# Fitting a helical minibinder to a four helix bundle protein from Flavobacteriia

A binder for this four helix bundle protein from Flavobacteriia had to cover a chemically mixed surface. The site offered aromatic rings and glycines interspersed with acidic, basic and amide side chains. Burying nonpolar surface is generally favorable, but a polar group stripped of water needs a new partner.

Target sequence: MNTKTPKHLEHKATELERLSNALAGYFYYDYELLKGYKYWNFNHSILHSLIGDSKELLSSLKHLSFVHNLEERKNILNFINCIGKNIHGYCRGLEYHSKSPQDYLDAYRNEVKQFMLLFQKWSKTSGPAQ

Starting binder, 67 residues: MTKEELKDYILEFYKDGMENIEASKKAIKDAIKSGNFERALSLSEYLKSFSKGHAEIVVFLLEELMS

Predicted complex (target, then binder):
């Protein structure tokens, strides 16, 4: 059994992190012009969370290649799944405020969905990855 | 989004966030057990940042529901 994370999964996770940053830049790319902005708002909180979660998802996915303990692998796989569900929830939150560019949000959501489908299929077929 | 839909979203968002917190704690415990203290610290920083952001979003959503 190969415990190494497939390169195409790592590539997709890398693209998700890049897309999270691009999404934040597209919606709010002029944040840096408002450097005196002192309070958090809903969209800023969500976009910061998307970047942080996509970054941790990629980090944990890469780390999984170095983990051989079966219980630890199971816990990391579950952690990645939980992060994916949270990212999906953030996307729904952006839709709630309706001012977001829907084409970009739809593209992002589709990429998250495709990553999670591939990840879940791989995690089920890699045996001790239960 | 109707008020009922917002309520369902908040409940699901809260539940998913709590599950992520528990999964993060398990990953930290595993890293400590394996002697990977650098990863344990990195995950702890993530958990702190995630928890703060999640709580802020939940509060914002609750304020929207009650408005």
């Amino acid at each position: 059994m190969n415990t190494k994370t497939p390169k195409h999964l790592e590539h997709k996770a890398t693209e998700l992190e890049r897309l999270s940053n691009a999404l934040a830049g597209y919606f709010y790319y002029d944040y840096e012009l408002l450097k005196g902005y002192k309070y958090w708002n809903f969209n800023h909180s969500i976009l910061h969370s998307l970047i942080g979660d996509s970054k941790e998802l990629l980090s944990s996915l890469k780390h999984l290649s170095f983990v051989h303990n079966l219980e630890e692998r199971k816990n990391i796989l579950n952690f990645i799944n939980c992060i994916g569900k949270n990212i999906h929830g953030y996307c729904r939150g952006l839709e709630y405020h309706s001012k977001s560019p829907q084409d970009y949000l739809d593209a992002y959501r589709n990429e998250v969905k495709q990553f999670m489908l591939l990840f879940q299929k791989w995690s089920k077929t890699s045996g001790p990855a239960q | 989004m109707t008020k009922e839909e917002l309520k369902d979203y908040i409940l699901e968002f809260y539940k998913d966030g709590m599950e992520n917190i528990e999964a993060s704690k398990k990953a930290i415990k595993d890293a400590i057990k394996s002697g990977n203290f650098e990863r344990a610290l990195s995950l702890s920083e993530y958990l702190k940042s995630f928890s703060k952001g999640h709580a802020e979003i939940v509060v914002f959503l609750l304020e929207e529901l009650m408005s």

The binder's first helix ran along the target from Glu72 to Tyr96, while its second also reached the target stretch from Asn41 to His63. All structures and outcomes here were computed from models of the interface, not measured. Every replacement was made in the binder, on the best design so far.

1. The predicted interface for M1P was likely better than that of the starting design. Proline, in the loop at the binder's amino terminus, rested against target Tyr96 as methionine had. Binder Tyr9 gained contact with that ring, while binder Glu64 lost its packing and hydrogen bond there. The compact, rigid proline may have let the two tyrosines settle together. M1P was carried forward.

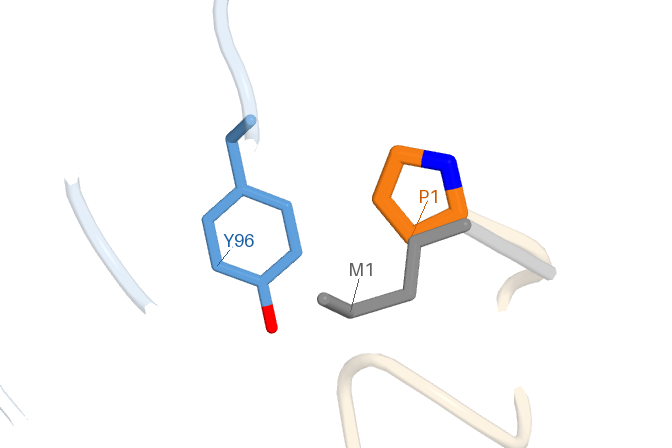
M1P beside target Tyr96, with the old side chain gray, the new one orange and the target residue blue. Each close-up shows one of several predicted models, with close polar atoms joined by dashes; some don't hold up in repeat predictions, and the text doesn't count them.

2. Judged against the best design so far, D16Q with E56D diminished predicted binding. In the first helix, Gln16 leaned on target Lys85 in place of a backbone hydrogen bond to target Asn86, and binder Glu19 lost its salt bridge to that lysine. Binder position 56 only grazed target Ser45 with either acid. Removing a negative charge near the lysine was a plausible cause, though it was not tested alone.

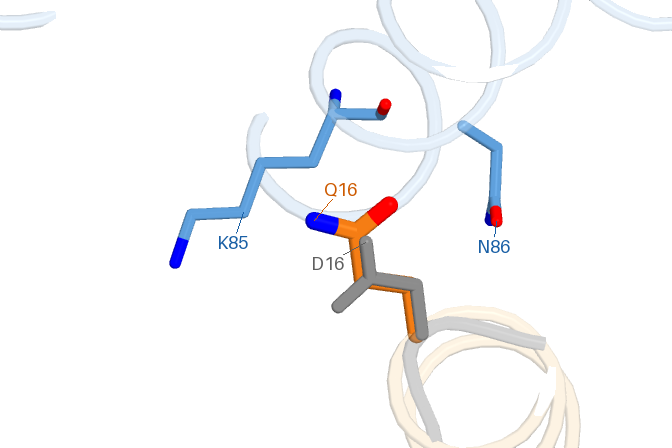
D16Q with target Lys85 and Asn86.

3. The S49M and K52E pair seemed to do nothing to predicted binding. In the second helix, Ser49 had only brushed target His48, whereas methionine lay against target His48 and Gly52. Binder position 52 had no lasting partner with either charge. The extra contact brought no evident benefit, and the pair was not kept.

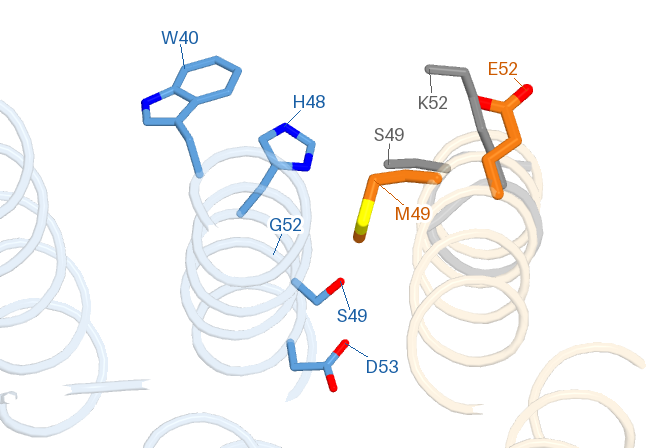
S49M and K52E with target Trp40, His48, Ser49, Gly52 and Asp53.

4. Carrying N20Q and K52Y, the binder was predicted to bind far worse than the best design so far. Asn20, in the first helix, had touched target Cys82. The longer glutamine also reached target Phe79 and Ile83, hydrogen bonding to the latter's backbone, while binder Tyr52 found no steady partner. Binder Ser24 lost contact with target Phe79, and binder Arg39 lost a hydrogen bond to target Ser60, suggesting that the added length disturbed the surrounding fit.

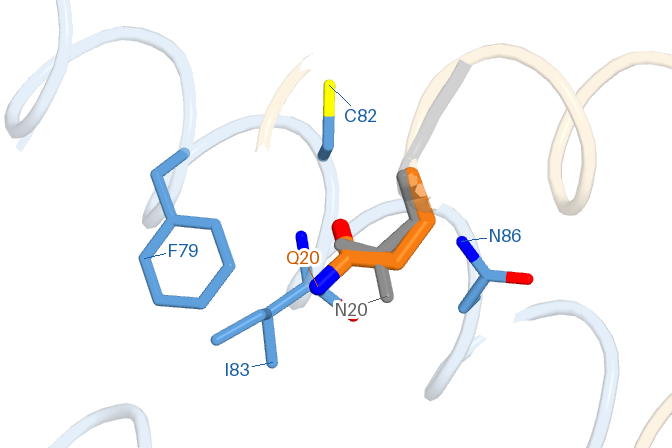
N20Q with target Phe79, Cys82, Ile83 and Asn86.

5. With D16E and R39Q, predicted binding weakened sharply. Binder Asp16 had made a backbone hydrogen bond to target Asn86, and Arg39, in the second helix, had bonded to target Ser60 and lain against target His63. The mutant could not be placed reliably on the target, so no new contacts could show whether the longer acid or the lost positive charge was responsible.

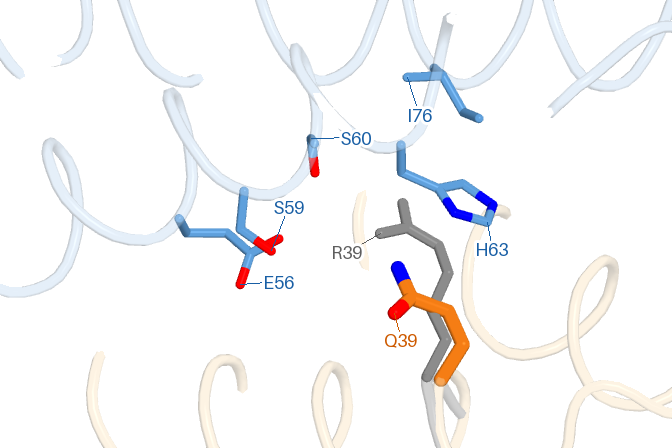
R39Q laid onto the earlier design's pose, with target Glu56, Ser59, Ser60, His63 and Ile76.

6. The modelled interface for N20D with E56M was likely far worse than that of the best design so far. Binder Asp20 hydrogen bonded to target Asn86, but put a negative charge near target Asp53 where the amide had been neutral. Binder Met56, like the glutamate before it, scarcely met target Ser45. Repulsion was a reasonable explanation, and the bond from binder Arg39 to target Ser60 also disappeared again.

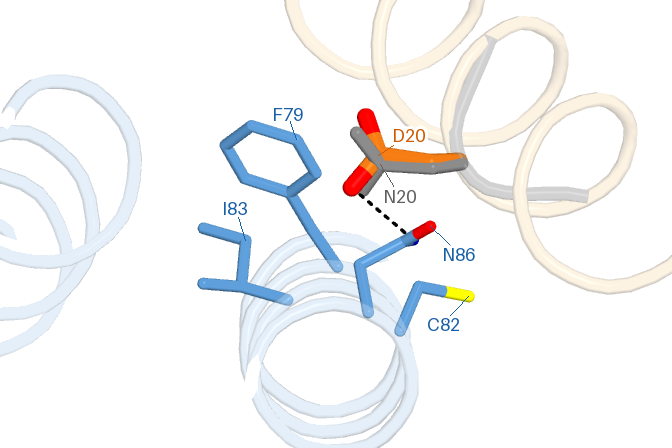
N20D with target Phe79, Cys82, Ile83 and Asn86.

7. Relative to the best design so far, G17L with L43R reduced predicted binding. Arg43, in the second helix, kept leucine's contact with target Phe79 and added a salt bridge to target Glu56. Binder Leu17 lost glycine's faint contact with target Asn86, and the first helix gave up hydrogen bonds to target Asn86 and Gly93. Those losses may have outweighed the new ion pair, although either replacement could have caused them.

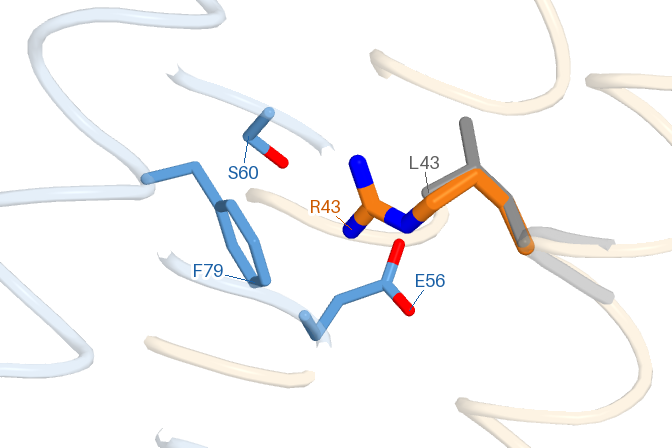
L43R with target Glu56, Ser60 and Phe79.

8. The S24V and S49N pair seemed to help predicted binding. Valine, in the first helix, met target Phe79 as serine had, but offered the ring a nonpolar surface in place of a hydroxyl. Binder Asn49 made no steady contact, so valine was the likelier contributor, though neither was isolated. Elsewhere, binder Phe13 reached target Gly89 and binder Glu64 bonded to target His97, while binder Asp16 lost its backbone hydrogen bond. Both replacements joined M1P in the best design so far.

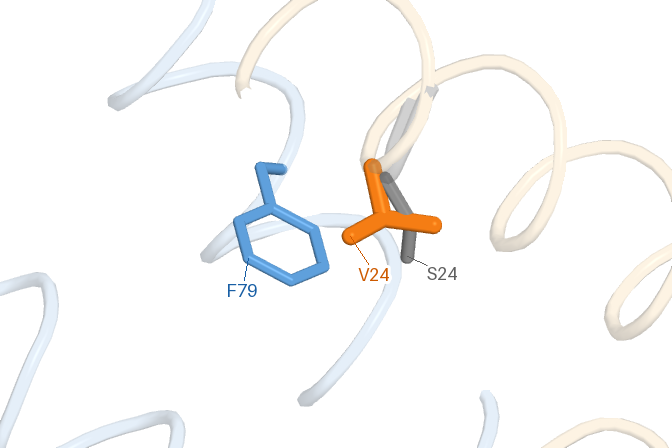
S24V with target Phe79.

9. Carrying R39K, the binder was expected to bind like the best design so far. Lysine still lay against target His63, and its hydrogen bond went to target Ser59 instead of Ser60. Either long, positive side chain apparently suited this position, and arginine was retained.

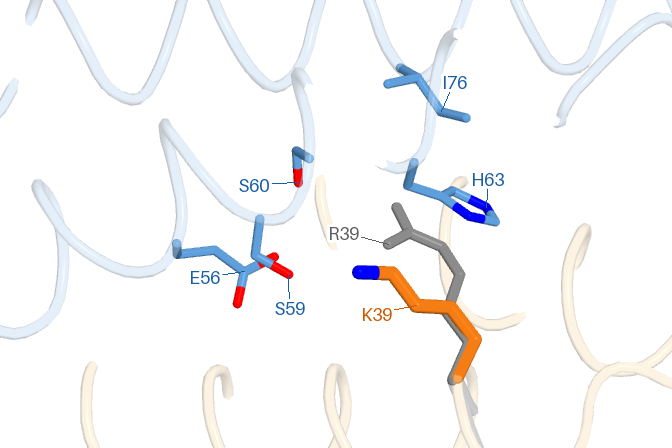
R39K with target Glu56, Ser59, Ser60, His63 and Ile76.

10. With L6R and E19A, predicted binding held steady. Binder position 6 had no persistent contact just before or after the replacement. Farther along the first helix, Ala19 gave up the salt bridge to target Lys85 and only grazed target Cys82. That bridge appeared dispensable, perhaps because water competes well for such charges. The mutant was not adopted.

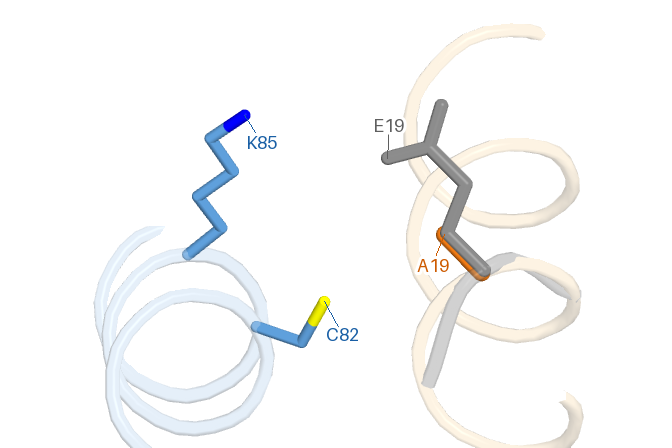
E19A with target Cys82 and Lys85.

11. The computed interface for Y46F was likely equal to that of the best design so far. Removing the hydroxyl from this second-helix residue eliminated a hydrogen bond to target Asp53, but the ring still covered target Asp53, Glu56 and Phe79. The hydroxyl therefore seemed to add little, although tyrosine stayed.

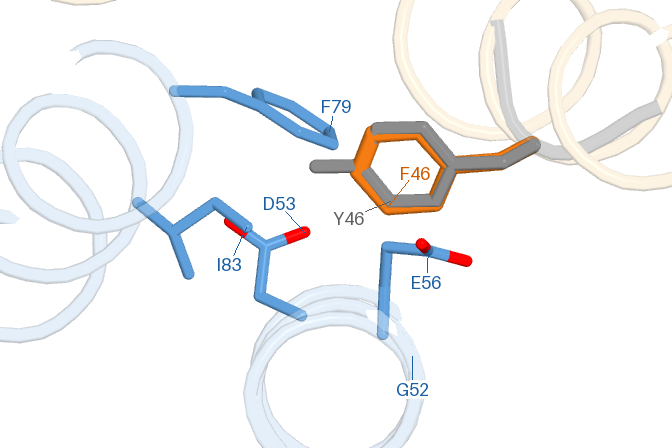
Y46F with target Gly52, Asp53, Glu56, Phe79 and Ile83.

12. Compared with the best design so far, F60H conferred no clear change in predicted binding. Late in the second helix, histidine preserved the contacts with target Asn41 and Phe42. A smaller, more polar ring apparently sufficed at this end of the site, but it was not carried forward.

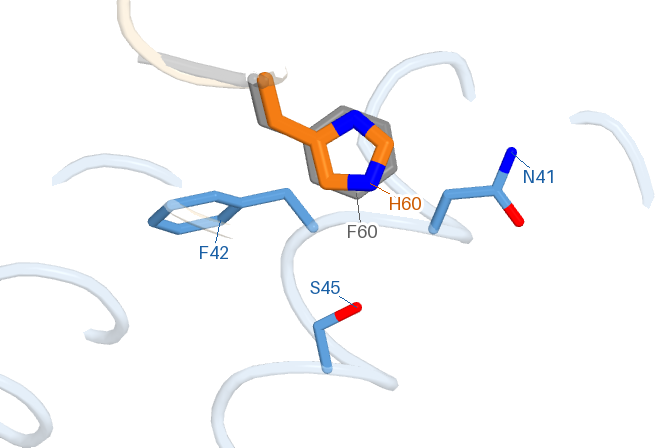
F60H with target Asn41, Phe42 and Ser45.

13. The Y9L and A27E pair seemed to hurt predicted binding greatly. Binder Tyr9 had touched target Gly89, Arg92, Gly93 and Tyr96, hydrogen bonding to the backbone of both glycines. Leucine kept only the arginine contact. Also in the first helix, Ala27 had skimmed target Phe79, whereas glutamate pressed against target Asn75, Ile76 and Phe79 and bonded to the isoleucine's backbone. Uncovering the glycines and crowding a charge against nonpolar residues could each have been costly.

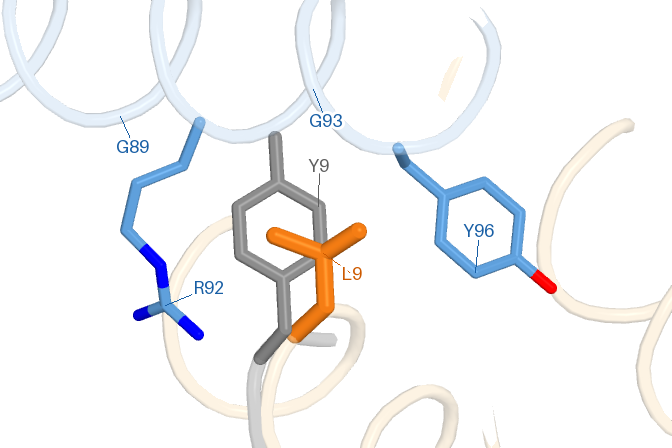
Y9L with target Gly89, Arg92, Gly93 and Tyr96.

14. Carrying A23V, the binder was predicted to bind about as well as the best design so far. Valine, in the first helix, kept alanine's contacts with target Phe79 and Cys82 and added target Asn78. There seemed to be room for a branched side chain but no reward for it, so alanine remained.

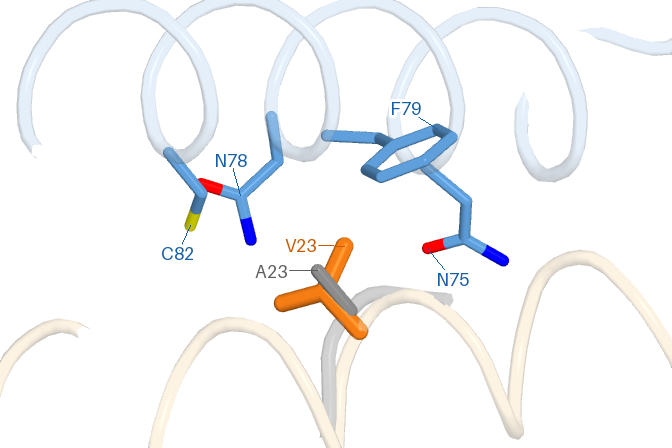
A23V with target Asn75, Asn78, Phe79 and Cys82.

15. With D30N and L61F, modelled binding stayed level. Asn30, in the first helix, preserved the contact with target Glu72 and the hydrogen bond to target Asn75, suggesting that charge was unnecessary there. Binder Phe61 kept leucine's contact with target Phe42 and reached target Gly93, while binder Glu64 lost its bond to target His97. Neither replacement was kept.

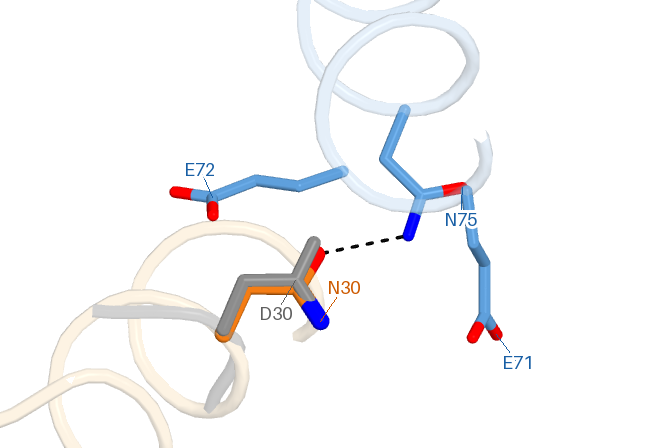
D30N with target Glu71, Glu72 and Asn75.

16. The predicted interface for E12V was likely on a par with that of the best design so far. Glu12, in the first helix, had formed a salt bridge with target Arg92, whereas valine had no stable partner. This ion pair also seemed to contribute little net benefit, and the design was left unchanged.

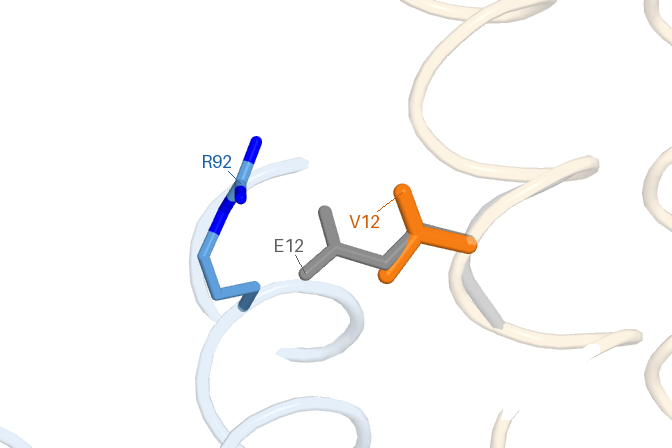
E12V with target Arg92.

17. Judged against the best design so far, A23G with R39L greatly diminished predicted binding, and no dependable bound arrangement emerged. Glycine removed the methyl group that had met target Phe79 and Cys82, and it tends to destabilize helices. Leucine could not reproduce arginine's hydrogen bond to target Ser60. Either loss might have mattered.

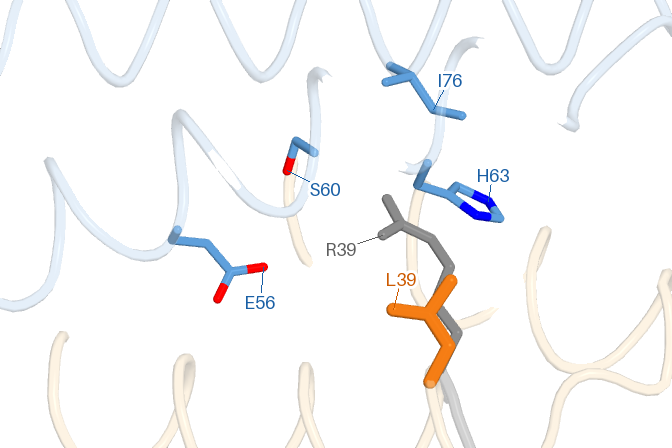
R39L laid onto the earlier design's pose, with target Glu56, Ser60, His63 and Ile76.

The best design overall was mutant 8, which carried M1P, S24V and S49N. It was predicted to bind far better than the starting design, and its interface was modelled with confidence.

Final sequence: PTKEELKDYILEFYKDGMENIEAVKKAIKDAIKSGNFERALSLSEYLKNFSKGHAEIVVFLLEELMS

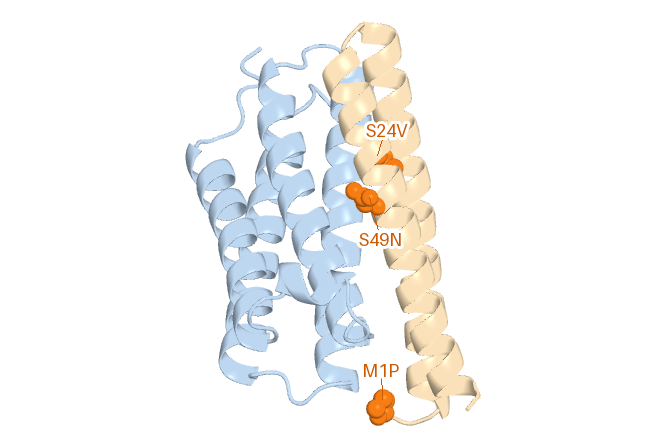
The final complex, with the target pale blue, the binder pale orange and the side chains from M1P, S24V and S49N as orange spheres.

The predictions favored a binder that covered two target patches. At target Gly89, Gly93 and Tyr96, they favored binder Pro1 and Tyr9, whose hydroxyl could reach the backbone, with binder Phe13 alongside. Around target Phe79 and Cys82, they favored alanine or valine at binder position 23, valine at 24, leucine at 43 and an aromatic ring at 46. The preferred polar binder residues were Asp16, a short neutral amide at 20, and arginine or lysine at 39. Binder Ile57, Phe60 and Leu61 covered the region around target Phe42, while the salt bridges from binder Glu12 and Glu19 appeared optional.

The changes to avoid were inferred from paired replacements and so remained tentative. In the binder, they were losing the tyrosine at 9, lengthening 16, adding length or negative charge at 20, placing glycine at 23 or glutamate at 27, neutralizing 39, and combining bulk at 17 with arginine at 43.